A binder for this site on hemerythrin from Burkholderiales had to cover exposed leucines while accommodating the acidic and basic side chains around them. Burying nonpolar surface generally favors association, but charged groups are costly to take out of water unless they find new partners. All structures and binding effects described here came from computation rather than measurement.

Target sequence: MDNIYDALRESHEVQRRLCRQLTRIKTYDARAQEIFRELRIELAAHAAAEERFLYAQILLDDMGLKSSRHALSEHHEIDECVEDIAKARGKPEEWLAGVKKLSHEVHHHLKEEERKFFQVSGKILSERQKQVLAKKYRRDLERMREVVAP

Starting minibinder, 85 residues: MTEDDKFLKAFFLTLIDPDEDDFTEEELKIIEENAEEVFKNPSKVKEVFKKIKPESFMSLLSRHKKKFFKNLKEFEEEGGEEDEQ

Structure prediction before any mutation:
């Protein structure tokens, strides 16, 4: 039965794939810029949908507040990394260094979330909630990909 | 004030922006009526937010992340630094 963790892992795998493709490119060129655009879109859309439909449920539980606060802080750090890369447009060395930092932050966040946050949220959410949230997250993820693409 | 308390206060302060249409009139009334008590006792934030649809407050927070983290940083400075000139 599809649940919120299955849905989140699908986006996590997209993010990991894009990070790998991007960091393997050693030159500031059109291909690197297109992969970064795809990664920016997935990161922003995933974070928005995840915050609305997972973090919102976990944040208000006493057991989940600390984990949710930490996860939101990591989303903010990733947002800052994306902004720094955008500001480095036309500065190849700075841009490529920013991509490596972004990839590191994304991998750190996804690993910690899958190992720790999912465990905490699993104790808070019922099996029915996990299924309902999966549908809501998937719908919002698709919507947000279109919203953030421009 | 604990890290969790600072987070809850910053969250609540971000939500009381009068220019936002993300809350119903009833929800805004609940937020406004509890603002002073929440500021004194951040643990009350959870009680207020249990009366509000979770998606509403998280959507607002997500759109205003920079304001939220600015507010949070101010509370961290209030608790740990002197503000003297």
């Amino acid at each position: 039965m599809d649940n919120i963790y299955d849905a989140l892992r699908e986006s996590h795998e997209v993010q990991r794939r894009l990070c790998r493709q991007l960091t393997r490119i050693k030159t500031y060129d059109a291909r690197a810029q297109e992969i970064f655009r795809e990664l920016r879109i997935e990161l922003a859309a995933h974070a928005a949908a995840e915050e609305r439909f997972l973090y919102a449920q976990i944040l208000l539980d006493d057991m989940g507040l600390k984990s949710s606060r930490h996860a939101l802080s990591e989303h903010h750090e990733i947002d800052e990394c994306v902004e720094d890369i955008a500001k480095a447009r036309g500065k190849p060395e700075e841009w490529l260094a920013g991509v490596k930092k972004l990839s590191h932050e994304v991998h750190h966040h996804l690993k910690e979330e899958e190992r720790k946050f999912f465990q905490v949220s699993g104790k808070i959410l019922s099996e029915r909630q996990k299924q309902v949230l999966a549908k809501k997250y998937r719908r919002d993820l698709e919507r947000m990909r279109e919203v953030v693409a421009p | 004030m604990t890290e969790d308390d600072k987070f809850l206060k910053a969250f609540f302060l971000t939500l009381i922006d009068p220019d936002e249409d993300d809350f119903t009139e009833e929800e805004l009334k609940i937020i406004e009526e509890n603002a002073e008590e929440v500021f004194k006792n951040p643990s009350k934030v959870k009680e207020v937010f249990k009366k509000i649809k979770p998606e509403s407050f998280m959507s607002l927070l997500s759109r205003h992340k920079k304001k939220f983290f600015k507010n949070l940083k101010e509370f961290e400075e209030e608790g740990g630094e002197e503000d003297e000139q």

In the starting model, binder helix 1 lay against target L59, L65, R69 and L72, and helix 3 met target loop residues L60 and D62. Helix 4 spanned a surface that included target E51, A56, H76 and D79. Each variant was made from the best design at that point, called the parent sequence.

Predicted binding strength for the F23L variant was higher than for the parent sequence. Position 23 lay in a binder loop, where neither phenylalanine nor the smaller leucine kept a steady contact with the target. Elsewhere, binder L61 came to rest against target L72, so the effect may have been indirect. The swap was carried forward.

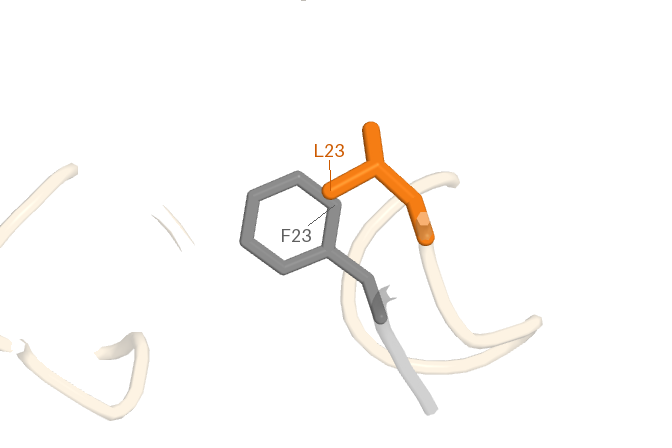
F23L, with the old side chain gray and the new one orange; target residues, blue in these close-ups, were too distant to draw. In every panel, a dashed line is a polar contact in that particular model; some don't hold up in repeat predictions, and the text doesn't count them.

With K46L/K50V, the modelled complex seemed far more loosely bound. In helix 3 of the parent sequence, K46 had leaned on target L60 and formed a salt bridge with target D62, while K50 grazed the same leucine. The variant could not be placed on the target with confidence. Losing the charge pair or putting a β-branched valine into a helix could have been responsible, but the two swaps were not separated.

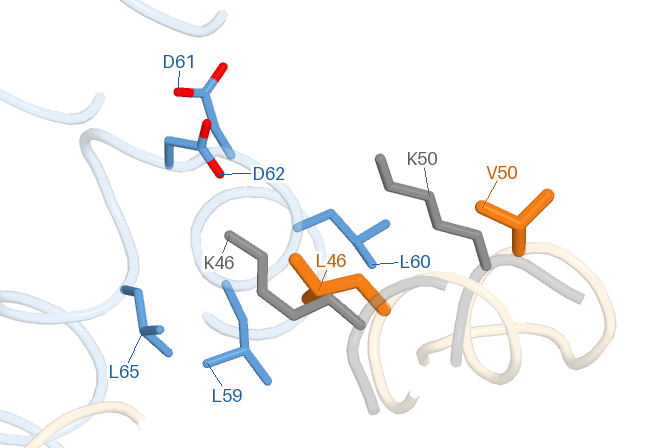
K46L/K50V beside target L59, L60, D61, D62 and L65.

After D4Q/L8Y, the binder was predicted to bind about as before. In helix 1, glutamine at position 4 stayed against target L65 but lacked the aspartate's salt bridge to target R69. Binder L8 had also rested on target L65, whereas the larger tyrosine only brushed target L59 and L65. These thinner contacts carried no evident net cost, and the parent sequence stayed in place.

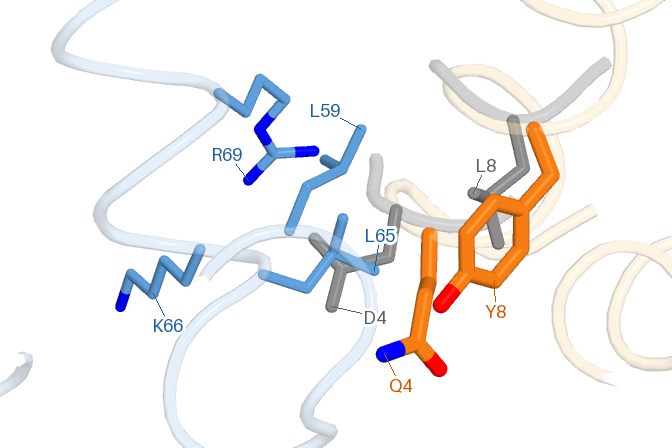
D4Q/L8Y with target L59, L65, K66 and R69.

Computed binding strength for the D4Q/K50I variant was far lower than for the parent sequence. Binder D4 had engaged target L65 and R69, and binder K50 had lightly touched target L60, but no reliable arrangement emerged after the swaps. Because D4Q had been tolerated alongside L8Y, suspicion fell on replacing K50 with another β-branched, nonpolar residue, although that swap was not tested alone.

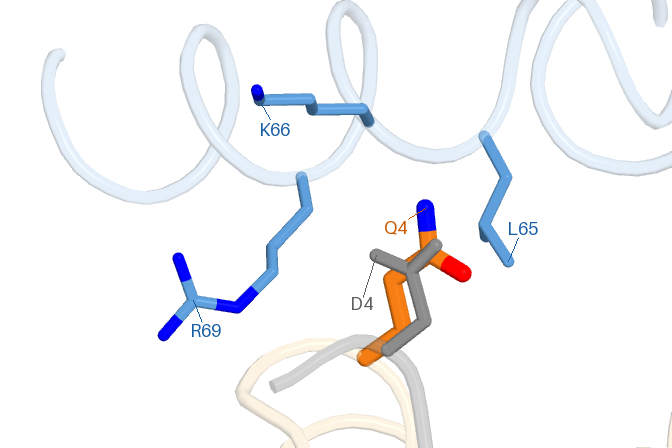
The D4Q swap near target L65, K66 and R69.

With E3D/K66E, the complex was predicted to be more loosely bound. Position 3 in helix 1 only skimmed target R69, whether as glutamate or aspartate. In helix 4, K66 had paired with target E83, and the glutamate replacing it found no lasting partner. Reversing a charge that faced an acidic residue was a plausible cause, though a contribution from E3D could not be excluded.

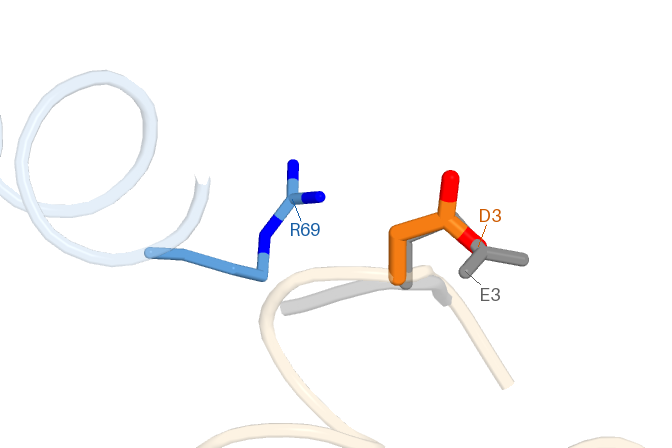
The E3D swap next to target R69.

After K65S, the binder was expected to bind far more loosely. The lysine had reached from helix 4 to form salt bridges with target E51 and D79, and the serine variant had no dependable docked position. A short, neutral side chain could not span those carboxylates, which suggested that this particular parent sequence relied on the double link.

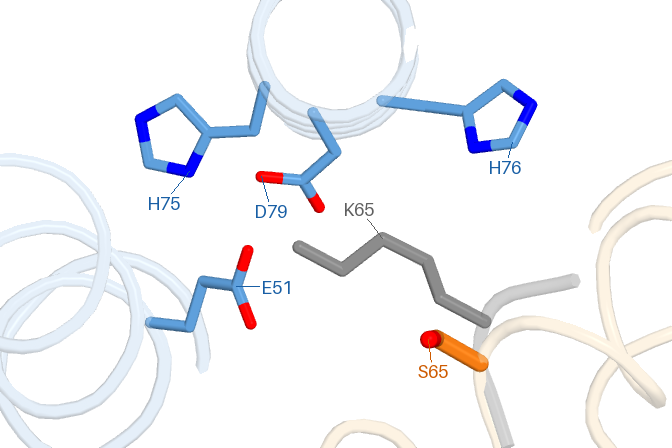
K65S among target E51, H75, H76 and D79.

Modelled binding strength for the S62Q variant was higher than for the parent sequence. The serine in helix 4 had hydrogen-bonded to target E51. Glutamine kept that partner and added bonds to target R52 and the backbone of target A48, probably because its amide reached farther and could both donate and accept. Binder M58 also gained contact with target R52.

The improvement came even though binder L61 left target L72, binder K65 lost its bridge to target E51, and binder K66 lost its bridge to target E83. S62Q joined F23L in the parent sequence.

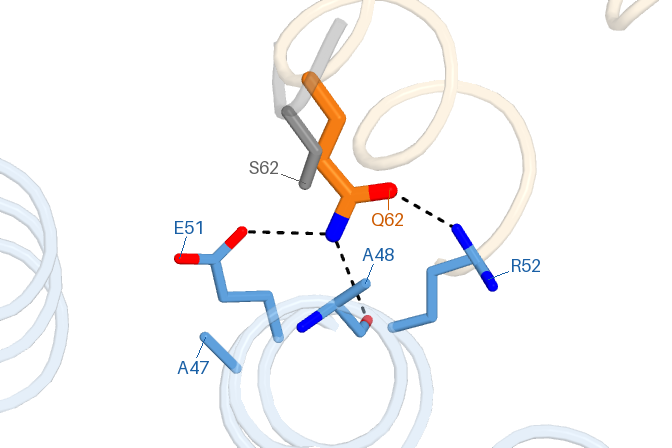
S62Q with target A47, A48, E51 and R52.

With R63K, the computed complex seemed about as tightly bound. The swap preserved a positive charge in helix 4, and neither side chain held onto the target. Binder K46 picked up contact with target L60 without apparent benefit, and the swap was not kept.

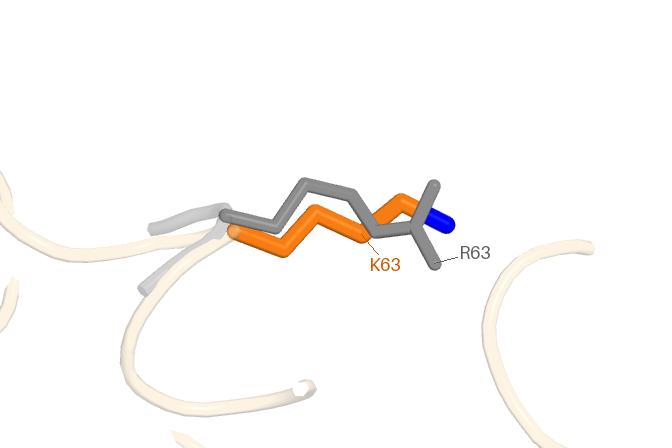
R63K, with no target residue near enough to draw.

After F7V, the binder was predicted to bind far more loosely. From helix 1, the phenylalanine had nestled among target L59, L65, R69 and L72, whereas valine reached only the arginine. Binder D4 also lost its salt bridge to target R69, and binder M58 left target L72.

New contacts from binder M58, F69 and E76 to target Y55, L72 and R69, respectively, did not compensate. The leucine cluster appeared to need a large, wholly nonpolar side chain over it.

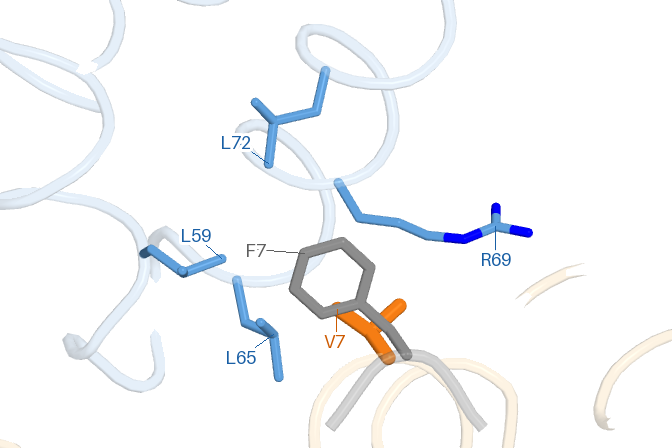
F7V against target L59, L65, R69 and L72.

Predicted binding strength for the F57L/H64N variant exceeded that of the parent sequence. Both positions lay in helix 4. F57 had pressed against target A56, L59 and L60, while leucine only grazed the last of these, and position 64 had no steady partner before or after. Binder E3 settled against target R69, but the contacts did not readily explain the gain. Both swaps were carried forward, with neither individually credited.

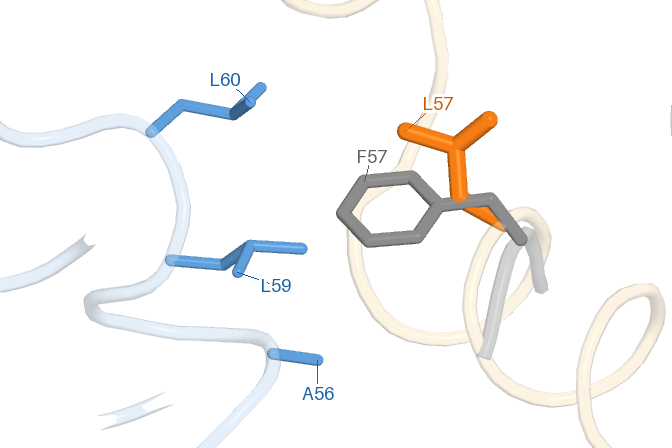
The F57L swap beside target A56, L59 and L60.

With S56N, the modelled complex seemed just as tightly bound. Neither small polar residue at this helix 4 position engaged the target consistently. The contact between binder E3 and target R69 dropped away at no clear cost, and the parent sequence was retained.

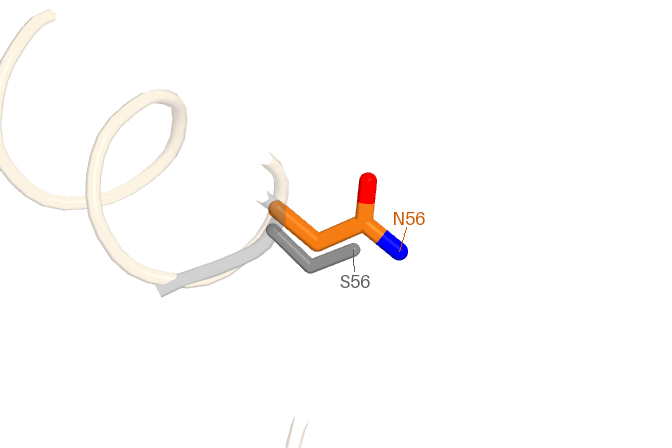
S56N, with no target residue within drawing distance.

After S43K/L57F, the binder was expected to bind more loosely. Position 43 in helix 3 made no stable target contact as serine or lysine. The restored phenylalanine again covered target A56, L59 and L60, while binder E3 lost its packing against target R69. Two comparisons now leaned toward leucine at position 57 despite its lighter contact, although each included a second swap.

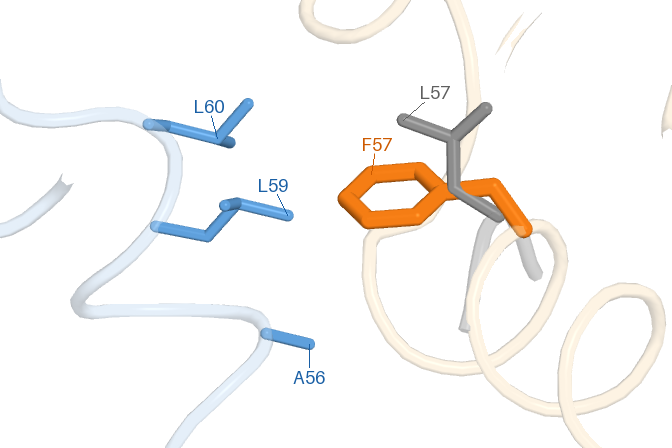
The L57F swap beside target A56, L59 and L60.

Computed binding strength for the K6A variant was level with the parent sequence. Neither lysine nor alanine at this helix 1 position had a persistent target partner. Nearby, binder E3 exchanged its packing against target R69 for a salt bridge with it. The extra charge pair brought no evident advantage, and the swap was left behind.

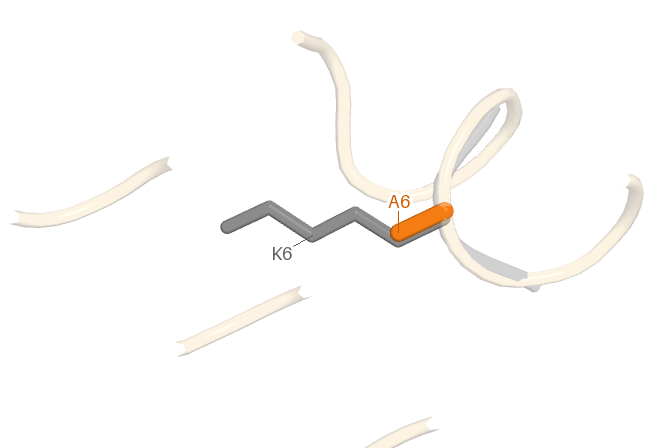
K6A, with no target residue close enough to appear.

With D4N/F7Y, the predicted complex seemed far more loosely bound. In helix 1, asparagine stayed against target L65 but offered target R69 a hydrogen bond in place of the aspartate's salt bridge and packing. Tyrosine, like valine earlier, kept target R69 and lost target L59, L65 and L72. Its hydroxyl may have been hard to accommodate among leucines, although D4N could have shared the blame.

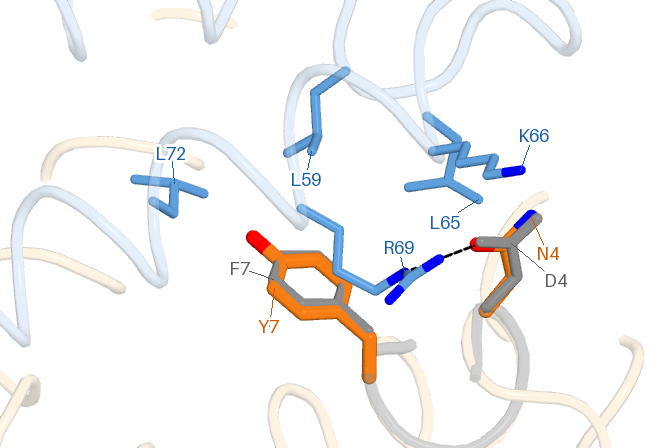
D4N/F7Y with target L59, L65, K66, R69 and L72.

After K65D, the binder was predicted to bind much as before. The helix 4 lysine had formed a salt bridge with target D79, and aspartate instead put a like charge close to it. The contacts did not explain this tolerance, which contrasted with K65S. Possibly position 65 mattered less once binder Q62 was present and the lysine no longer bridged to target E51. The parent sequence kept K65.

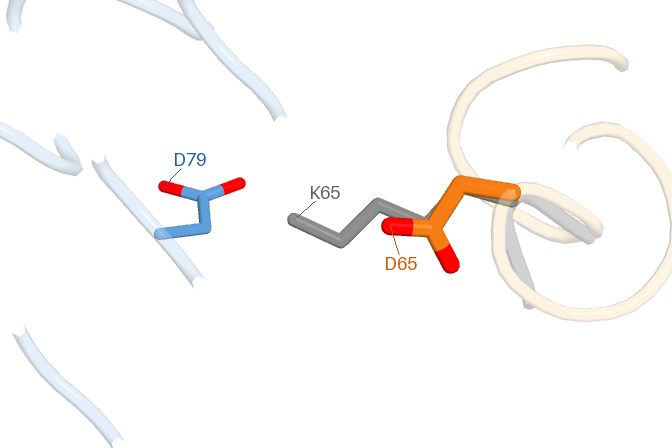
K65D next to target D79.

Modelled binding strength for the E3Q variant roughly matched the parent sequence. The helix 1 glutamate had lain against target R69, which the similarly sized but neutral glutamine only brushed. A negative charge here seemed to contribute little, and the swap was not adopted.

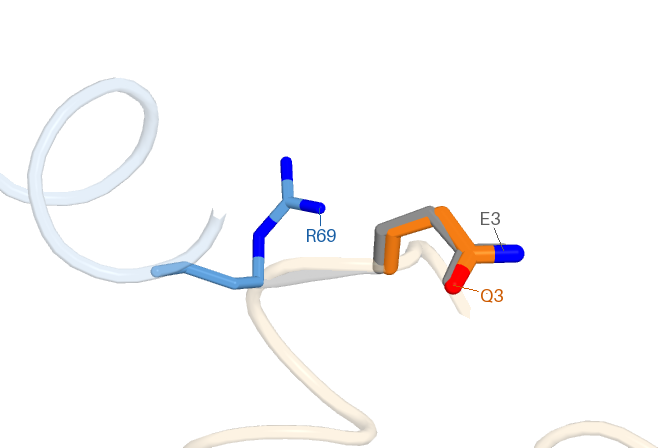
E3Q next to target R69.

The best design overall was F23L/F57L/S62Q/H64N. It was predicted to bind far better than the starting design, and its interface was modelled with confidence.

Final sequence: MTEDDKFLKAFFLTLIDPDEDDLTEEELKIIEENAEEVFKNPSKVKEVFKKIKPESLMSLLQRNKKKFFKNLKEFEEEGGEEDEQ

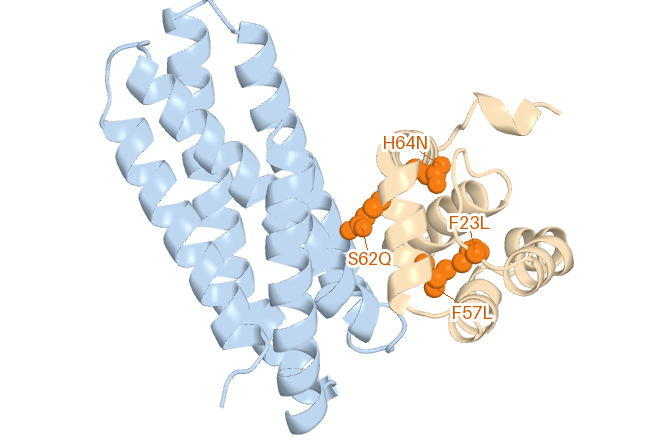
The whole final complex, with the target pale blue, the binder pale orange and the side chains that differ from the start as orange spheres.

The predictions favored a binder with nonpolar cover for the target's leucines and a long polar side chain for the charged surface nearby. The clearest cases were phenylalanine at binder position 7, over target L59, L65, R69 and L72, and glutamine at position 62, hydrogen-bonded to target E51, R52 and the A48 backbone. Binder K46 and K50, facing target D62 and L60, appeared worth keeping, as did leucine at position 57, though that evidence came from paired swaps. Leucine was also preferred to phenylalanine at loop position 23. Binder L8, F49, P54, E55, M58 and F69 supplied further packing, but none was varied alone.

The predictions argued against shrinking binder F7 and, less certainly, against giving it a hydroxyl, placing β-branched nonpolar residues at position 50 or reversing the charge at position 66. Salt bridges were an uneven guide: the one from binder D4 could be lost in one variant without penalty, and K65 tolerated aspartate in a later parent sequence although serine had been very costly in an earlier one. Each charge pair was therefore best judged in the design that carried it.